# Fitting a helical minibinder to a mixed surface on Smc

How does a small protein grip a surface that is oily in the middle and charged around the edges? The site considered here, on the chromosome partition protein Smc from Pseudomonadota, combines leucine, methionine and alanine with a rim of arginine and acidic residues. Covering the nonpolar part can be rewarding, but pulling a charged group out of water is costly unless it finds a partner.

The target sequence is: MKGIMDLLVAAKLVTLSEEEAQQSQYAKLPEDSAIAPDATPSESPVAVCLEGVAEPGQSFEEIFRAAGIPVSPFPAERLLRLLDGLRAMDDNTRKAAVRAMDEADENWTIDDPVLDAQRKIAALEAFRQGLDSEVRAKQEKMTAEIAALNTRQEQTSSEIRRQISELEKLLEREMRKTMEEVASLESEYKALQSIVGREGARIEEEIARLRQIPAQFGQVAKLQ

The 63-residue starting binder is: SEEALEAEIKQLIAELAELKKAMKEIEARADDGDDDAKEEYKRLREEYKRNAERLFELIRELA

Modelled complex:
Amino acid sequence: MKGIMDLLVAAKLVTLSEEEAQQSQYAKLPEDSAIAPDATPSESPVAVCLEGVAEPGQSFEEIFRAAGIPVSPFPAERLLRLLDGLRAMDDNTRKAAVRAMDEADENWTIDDPVLDAQRKIAALEAFRQGLDSEVRAKQEKMTAEIAALNTRQEQTSSEIRRQISELEKLLEREMRKTMEEVASLESEYKALQSIVGREGARIEEEIARLRQIPAQFGQVAKLQ
Amino acid sequence: SEEALEAEIKQLIAELAELKKAMKEIEARADDGDDDAKEEYKRLREEYKRNAERLFELIRELA
């Protein structure tokens, strides 16, 4: 059991080394690319977008404070609470109640919450426009980064294809050199076979001429 | 009950309207220096304030 585990660990280490070497090689090759310049984590687009929006429950107050809305003698939120308490009443009754409370208290008029509401609406609209602008700017930046990455990938791929083409040409050249050397040796051998064949034919012809003597007179010598 | 509070609110609104009307009817005499009108106006104004405060409290209970 231990020996099998040691072998599996050794195989895993070899595999990891090959993966690390390939990973290190690729990491070196693209490190000069656009990725490194954008690795500034101190500027998070999400954090910047949310800076003007406080934590839940307080975000509107922060927006209003940032817009510089002056303190109202009767804030719009206070009037909204009163209207909520009068939600079961008709419009005329609600208006009458608000008018009576306005007249009873000389420290504010109905213009105060109306003006306050108008200011707060404008602040929220401006804040919303700011959020839309920030999202659009982030979208434009991300789109540009993606385009740059695609361009770099195309350039790297093209260079790699060019190198492959050059290596294929070198391979073809080496194969052609071998074929030419083999053809030269084969031609040399064929020329040698022709010479030997011609000499062999001369020898066989002379042997045939010489064999006529024993064939015609060899049996006469043995008899006798 | 909510119905009782709503009815009381309507009653207070009507009372405030009557107080405003009464205050308006004596306003010129109070401005002209009539001491009896000034005292009555002050009394009506205080009652108006008390009724308005009560109205605010009732509305708050419904909110």
């Amino acid at each position: 059991m231990k020996g099998i585990m040691d072998l599996l660990v050794a195989a895993k280490l070899v595999t990891l080394s090959e993966e690390e070497a390939q990973q290190s090689q690729y990491a070196k090759l693209p490190e000069d690319s656009a990725i490194a310049p954008d690795a500034t984590p101190s500027e998070s687009p999400v954090a910047v977008c949310l800076e003007g929006v406080a934590e839940p429950g307080q975000s509107f107050e922060e927006i209003f404070r940032a817009a510089g809305i002056p303190v109202s003698p009767f804030p719009a939120e206070r009037l909204l609470r009163l209207l909520d308490g009068l939600r079961a009443m008709d419009d005329n009754t609600r208006k009458a109640a608000v008018r009576a409370m306005d007249e009873a208290d000389e420290n504010w008029t109905i213009d105060d919450p109306v003006l306050d509401a108008q200011r707060k609406i404008a602040a929220l609209e401006a804040f919303r426009q700011g959020l839309d602008s920030e999202v659009r700017a982030k979208q434009e930046k991300m789109t540009a980064e993606i385009a740059a990455l695609n361009t770099r990938q195309e350039q790297t791929s093209s260079e790699i294809r060019r190198q492959i083409s050059e290596l294929e040409k070198l391979l073809e050249r080496e194969m052609r050199k071998t074929m030419e050397e083999v053809a030269s040796l084969e031609s040399e051998y064929k020329a040698l076979q022709s010479i030997v064949g011609r000499e062999g034919a001369r020898i066989e012809e002379e042997i045939a001429r010489l064999r006529q003597i024993p064939a015609q007179f060899g049996q006469v010598a043995k008899l006798q | 009950s909510e119905e009782a509070l709503e009815a009381e609110i309507k009653q207070l609104i009507a009372e405030l309207a009557e107080l405003k009307k009464a205050m308006k009817e004596i306003e010129a005499r109070a401005d002209d220096g009539d001491d009896d009108a000034k005292e009555e106006y002050k009394r009506l104004r205080e009652e108006y304030k008390r009724n308005a405060e009560r109205l605010f409290e009732l509305i708050r209970e419904l909110a």

All structures and outcomes here come from calculation, and none has been checked by experiment.

The binder meets the site with two helices. The first runs past the target's Met89, Ala97 and Ala100. The second stretches from the target's acidic Glu103 and Glu106 to its nonpolar Leu82, Leu86 and Met101. Each step mutates the parent sequence, meaning the best binder so far, and is judged against it.

## Step 1: Positions 6, 48 and 62

Glutamate 6 goes to valine, tyrosine 48 to phenylalanine and leucine 62 to isoleucine. The calculation strongly disfavors the trio.

In the parent, Tyr48 hydrogen-bonds to the target's Glu103 and the backbone of Ala100, which phenylalanine cannot do without a hydroxyl. Glu6 lies against the target's Met89 and Leu62 against Gly85, and both replacements branch near the backbone, which suits a helix less well. The variant has no reliable predicted placement, so these are only possible causes.

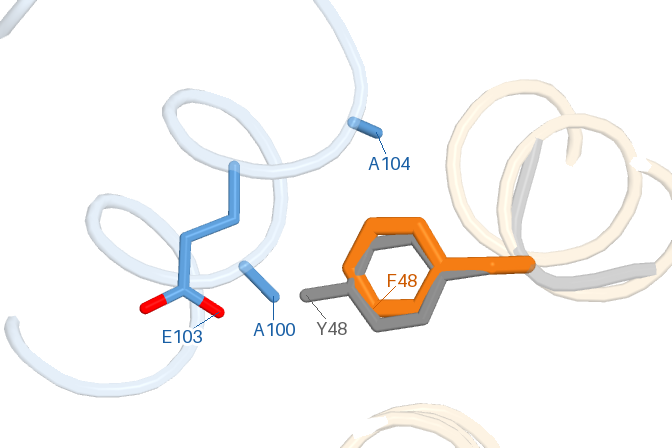
Tyrosine 48 to phenylalanine, overlaid on the parent's pose near Ala100, Glu103 and Ala104, with the old side chain gray, the new one orange and target residues blue. Throughout, dashed lines are the polar contacts of just the one model drawn; the description keeps to bonds found in a majority of the models.

## Step 2: Positions 45, 48 and 63

Arginine 45 becomes lysine, tyrosine 48 becomes histidine and the terminal alanine 63 becomes isoleucine. This variant ranks worse.

Arg45 forms a salt bridge with the target's Glu106 and hydrogen-bonds to the backbone of Glu103 and Ala104. Lysine keeps the charge but lacks arginine's broad array of donors, and histidine has less reach than tyrosine. Ala63 only grazes the target. The binding mode becomes uncertain, plausibly because that polar network weakens.

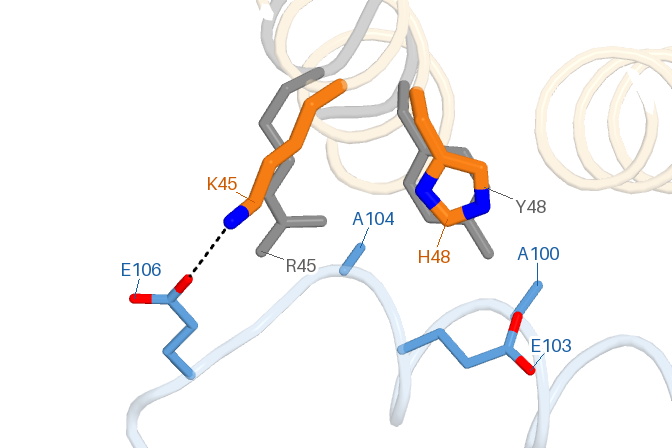
Tyrosine 48 to histidine and arginine 45 to lysine, beside target Ala100, Glu103, Ala104 and Glu106.

## Step 3: Positions 45 and 48

Changing arginine 45 to serine and tyrosine 48 to leucine is expected to hurt.

Serine is too short to replace the bridge to the target's Glu106, and leucine's side chain makes no hydrogen bonds. No convincing complex emerges. With only these two positions changed, the pair appears to matter, though their shares cannot be separated.

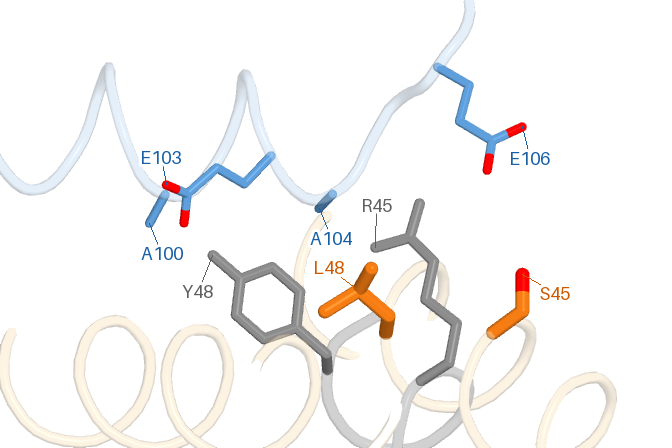
Tyrosine 48 to leucine and arginine 45 to serine, with target Ala100, Glu103, Ala104 and Glu106.

## Step 4: Positions 45, 49 and 56

Here the mutations are arginine 45 to leucine, lysine 49 to glutamate and phenylalanine 56 to leucine. The result ranks far worse, with no dependable pose.

Lys49 only brushes the target's Ala104, but together the first two mutations remove two positive charges and add a negative one near an acidic patch. Phe56 rests on the target's Leu82 and Met101, where leucine might fit differently.

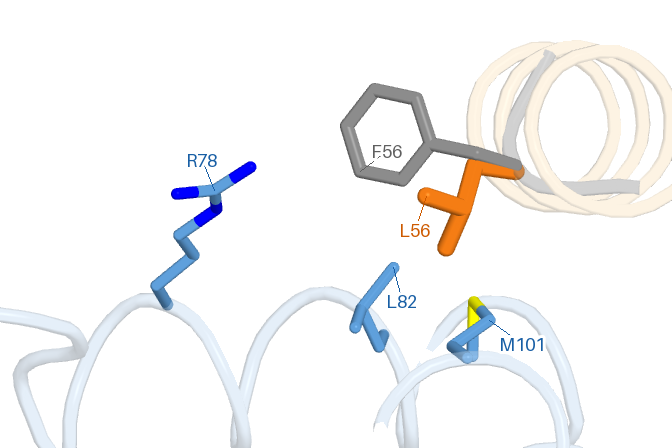
Phenylalanine 56 to leucine, superimposed on the parent's pose by target Arg78, Leu82 and Met101.

## Step 5: Positions 6, 9 and 56

Glutamate 6 to aspartate, isoleucine 9 to leucine and phenylalanine 56 to leucine are, together, expected to hurt badly.

Glu6 and Ile9 both lean on the target's Met89, so that contact is reshaped along with the one at Leu82 and Met101. Each swap keeps its chemical class, yet the prediction no longer settles on a placement. Similar chemistry does not guarantee a similar fit.

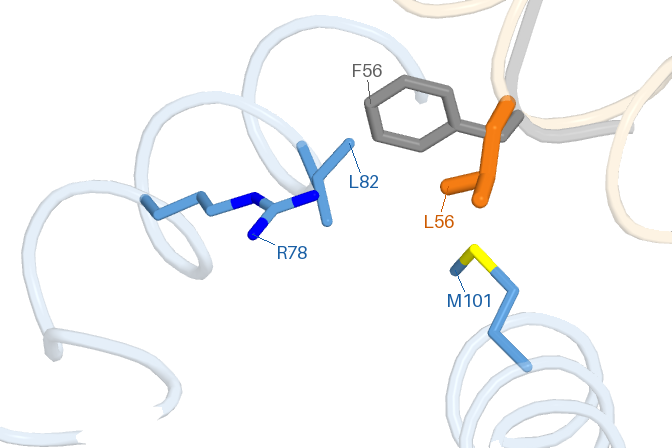
Phenylalanine 56 to leucine among target Arg78, Leu82 and Met101.

## Step 6: Positions 16 and 56

Leucine 16 changes to methionine and phenylalanine 56 to glutamate. The calculation strongly favors the pair.

Met16 covers the target's Ala100, as leucine did. Glu56 still lies against Leu82 and Met101, and it adds a salt bridge to the target's Arg78. Glutamate seems suited to this boundary, with a short hydrocarbon stem for the oily part and a charged tip for the rim. The binder's Ile59 loses touch with Met101. The new bridge is the likeliest source of the gain, although Met16 may contribute, and both mutations enter the parent sequence.

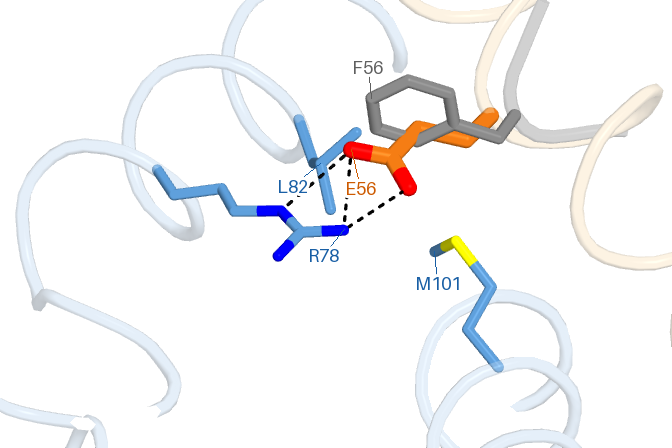
Phenylalanine 56 to glutamate, shown with target Arg78, Leu82 and Met101.

## Step 7: Positions 6 and 55

With glutamate 6 to glutamine and leucine 55 to histidine, the design ranks much worse.

Leu55 sits on the target's Ala97, whose methyl group offers nothing to a polar ring. Glutamine keeps roughly the shape of Glu6 beside Met89, making histidine the more natural suspect, but there is no trustworthy pose to confirm it.

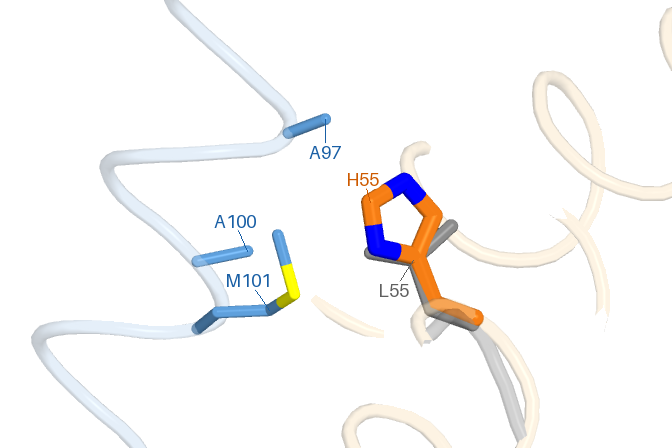
Leucine 55 to histidine, placed on the parent's pose near target Ala97, Ala100 and Met101.

## Step 8: Positions 13 and 55

Isoleucine 13 becomes glutamate and leucine 55 becomes phenylalanine. This combination is heavily disfavored by the calculation.

The original side chains converge on the target's Ala97, one from each helix. The variant cannot be docked with confidence, perhaps because it brings an unpartnered charge and a bulky ring to the same small nonpolar spot.

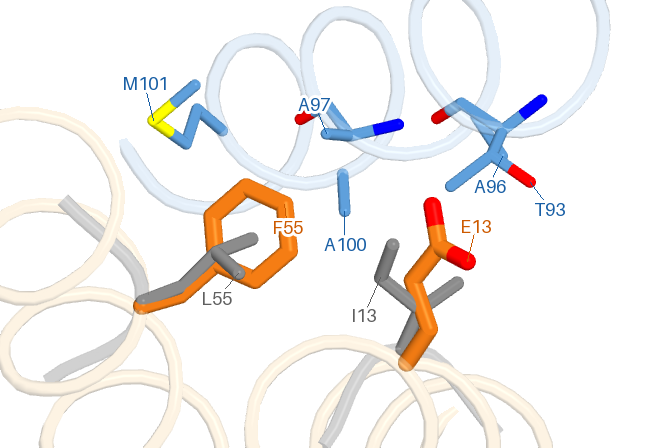
Isoleucine 13 to glutamate and leucine 55 to phenylalanine, overlaid on the parent's pose around target Ala97 and Met101.

## Step 9: Positions 20, 56 and 59

Next come lysine 20 to proline, glutamate 56 to lysine and isoleucine 59 to leucine. They are expected to hurt a great deal.

Proline removes Lys20's salt bridge to the target's Glu103 and tends to break helices. Lysine at 56 would face Arg78 with a like charge. Leucine reshapes the side chain covering the target's Leu82, Gly85 and Leu86. Any of these could explain why no clear pose remains.

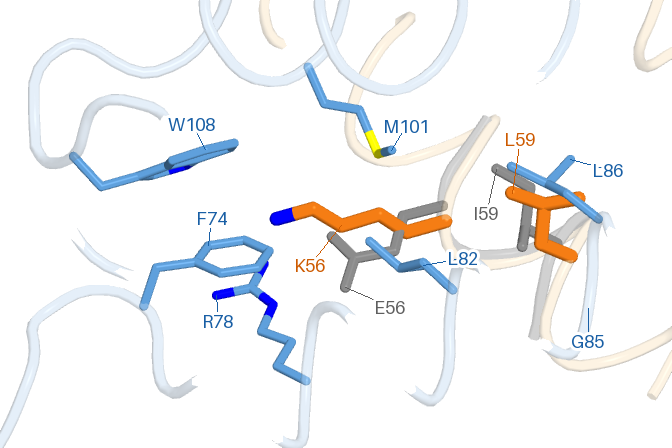
Isoleucine 59 to leucine and glutamate 56 to lysine, set on the parent's pose near target Arg78, Leu82, Gly85, Leu86 and Met101.

## Step 10: Positions 45 and 56

Mutating arginine 45 to tyrosine and glutamate 56 to serine gives a design that ranks far worse.

Neither neutral replacement can keep its predecessor's salt bridge, to the target's Glu106 and Arg78 respectively. Losing a charged anchor on each side of the site may be why the placement turns unreliable.

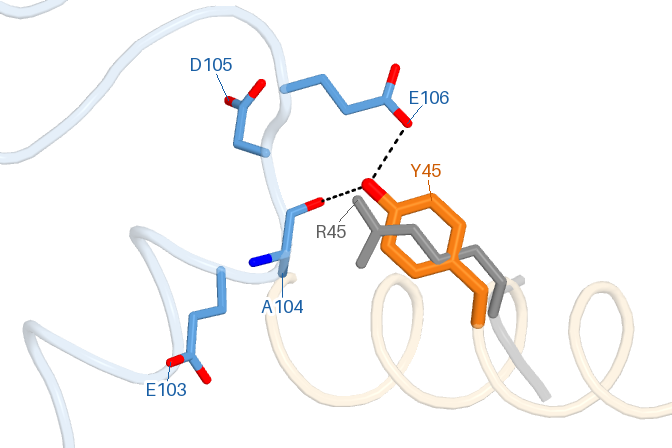
Arginine 45 to tyrosine next to target Glu103, Ala104, Asp105 and Glu106.

## Step 11: Positions 10, 56 and 62

Lysine 10 goes to methionine, glutamate 56 to aspartate and leucine 62 to tyrosine. The calculation disfavors this set by a wide margin and finds no secure pose.

Aspartate keeps the charge but is one carbon shorter, so it may not both cover the target's Leu82 and Met101 and reach Arg78. Tyrosine could crowd Gly85, where Leu62 lies close to the target's backbone. Lys10 only skims Thr93 in this parent.

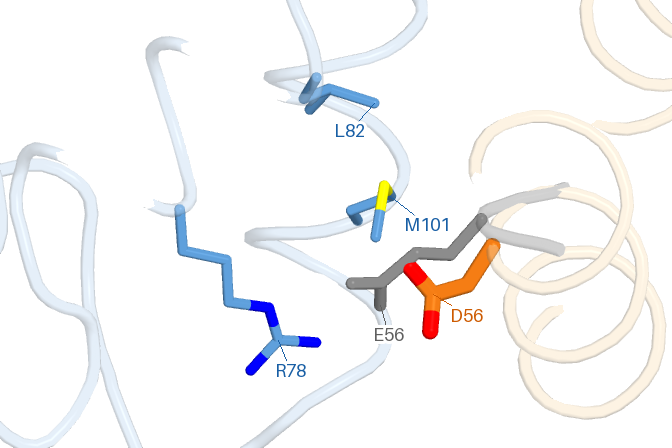
Glutamate 56 to aspartate, with target Arg78, Leu82 and Met101.

## Step 12: Positions 6, 20 and 59

This step takes glutamate 6 to lysine, lysine 20 to arginine and isoleucine 59 to valine. The variant ranks worse.

Lys6 touches the target's Ala88 as well as Met89, and Val59 keeps isoleucine's partners. Arg20 still touches Glu103 but forms no salt bridge, and it sits near the target's like-charged Arg99. The binder's Lys10, Ile13 and Tyr48 gain some packing, while Tyr48 loses its hydrogen bond to Glu103, Glu56 leaves Leu82 and Leu62 leaves Gly85. The added packing apparently does not repay these costs.

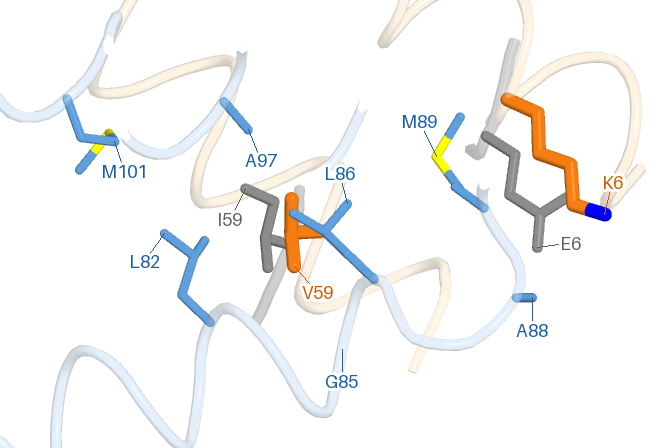
Isoleucine 59 to valine and glutamate 6 to lysine, near target Leu82, Gly85, Leu86, Ala88 and Met89.

## Step 13: Positions 10, 62 and 63

Lysine 10 to histidine, leucine 62 to glutamine and alanine 63 to tryptophan are jointly expected to hurt severely.

Lys10 and Ala63 have only glancing contacts to lose. Glutamine, however, makes the cover over the target's Gly85 polar, and tryptophan adds considerable bulk next door. The predicted arrangement is too uncertain to tell which matters more.

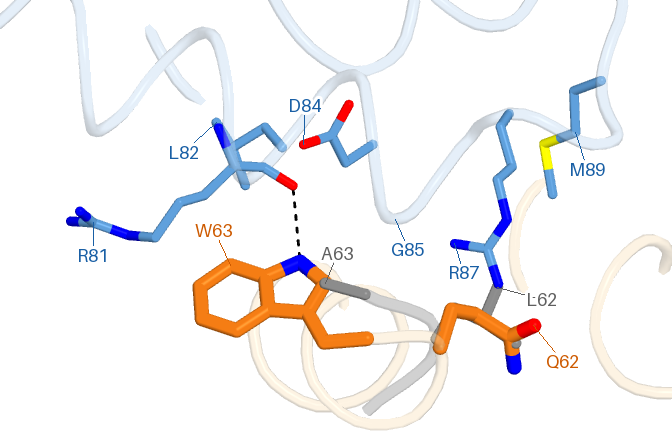
Alanine 63 to tryptophan and leucine 62 to glutamine, by target Arg81, Asp84, Gly85 and Arg87.

## Step 14: Positions 10, 13 and 61

Lysine 10 becomes arginine, isoleucine 13 becomes leucine and glutamate 61 becomes methionine. The design ranks better, and all three are carried forward.

Leu13 sits on the target's Ala97 just as isoleucine did, Arg10 trades a faint contact with Thr93 for one with Met89, and position 61 has no lasting target contact either way. These contacts do not explain the gain. Leucine's greater preference for helices may play a part.

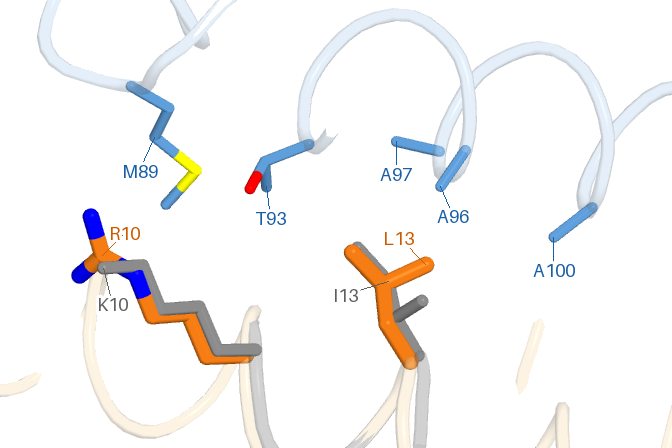
Isoleucine 13 to leucine and lysine 10 to arginine, facing target Met89, Thr93 and Ala97.

## Step 15: Positions 38, 58 and 60

The mutations are lysine 38 to glutamate, leucine 58 to valine and arginine 60 to leucine. They are favored by the calculation and join the parent sequence.

None of the old side chains makes steady contact with the target, and neither do Glu38 and Val58. Leu60, however, settles against the target's Arg81 and Leu82, and the binder's Ile59 regains Met101. Leucine plausibly extends the nonpolar interface while removing a positive charge near the target's arginines, though it is not tested alone.

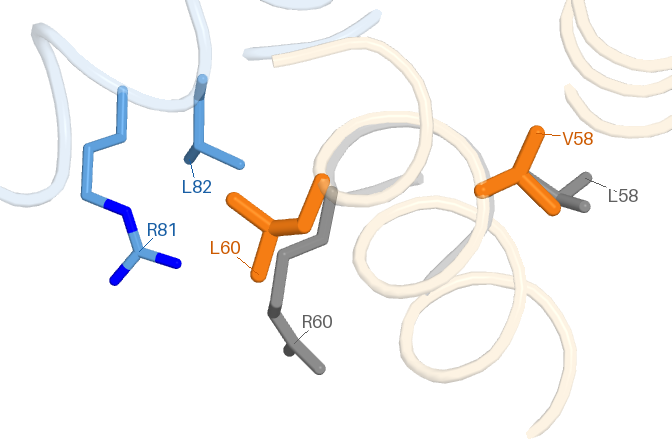
Arginine 60 to leucine and leucine 58 to valine, alongside target Arg81 and Leu82.

## Step 16: Positions 20 and 39

Lysine 20 changes to alanine and glutamate 39 to arginine. The variant ranks about the same, and the parent stays.

Ala20 gives up the salt bridge to the target's Glu103, and neither residue at 39 engages the target. That bridge therefore looks dispensable, unless Arg39 compensates indirectly.

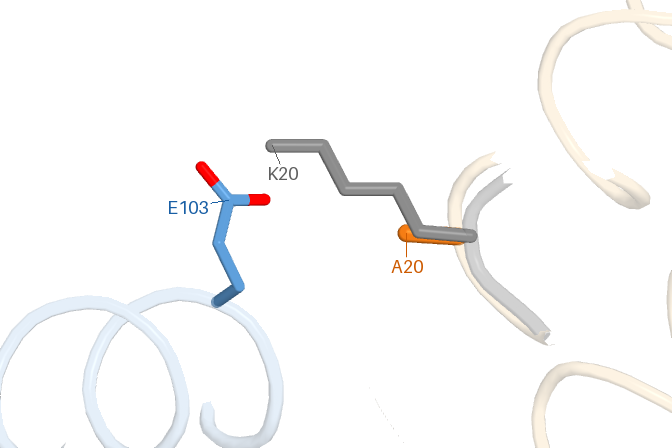
Lysine 20 to alanine opposite target Glu103.

## What this target asks of a binder

The best design combines the mutations of steps 6, 14 and 15. It ranks far better than the start and has a confidently predicted interface.

Its sequence is: SEEALEAEIRQLLAEMAELKKAMKEIEARADDGDDDAEEEYKRLREEYKRNAERLEEVILMLA

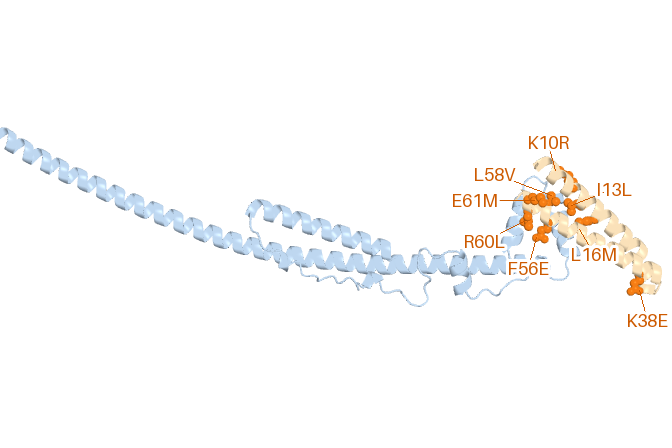
The final complex, with the target pale blue, the binder pale orange and side chains that differ from the start as orange spheres.

The predictions favor nonpolar side chains of moderate size across the middle of the site. The binder's Leu13 and Leu55 meet the target's Ala97, Met16 covers Ala100, and Ile9 meets Leu86 and Met89. Ile59 spans the target's Leu82, Gly85, Leu86 and Met101, flanked by Leu60 on Arg81 and Leu82 and by Leu62 on Gly85.

At the rim, they favor long side chains with matching polar tips. The binder's Glu56 pairs with the target's Arg78, Arg45 and Lys49 pair with Glu106, and Tyr48 hydrogen-bonds to Glu103. The bridge from Lys20 seems optional.

The calculations argue against polar or bulky groups over the target's Ala97 and Gly85, against shortening or reversing the charged side chain at binder position 56, and against replacing Arg45 or Tyr48. Because every mutation comes with others, these are patterns across predictions, and each single position remains less certain.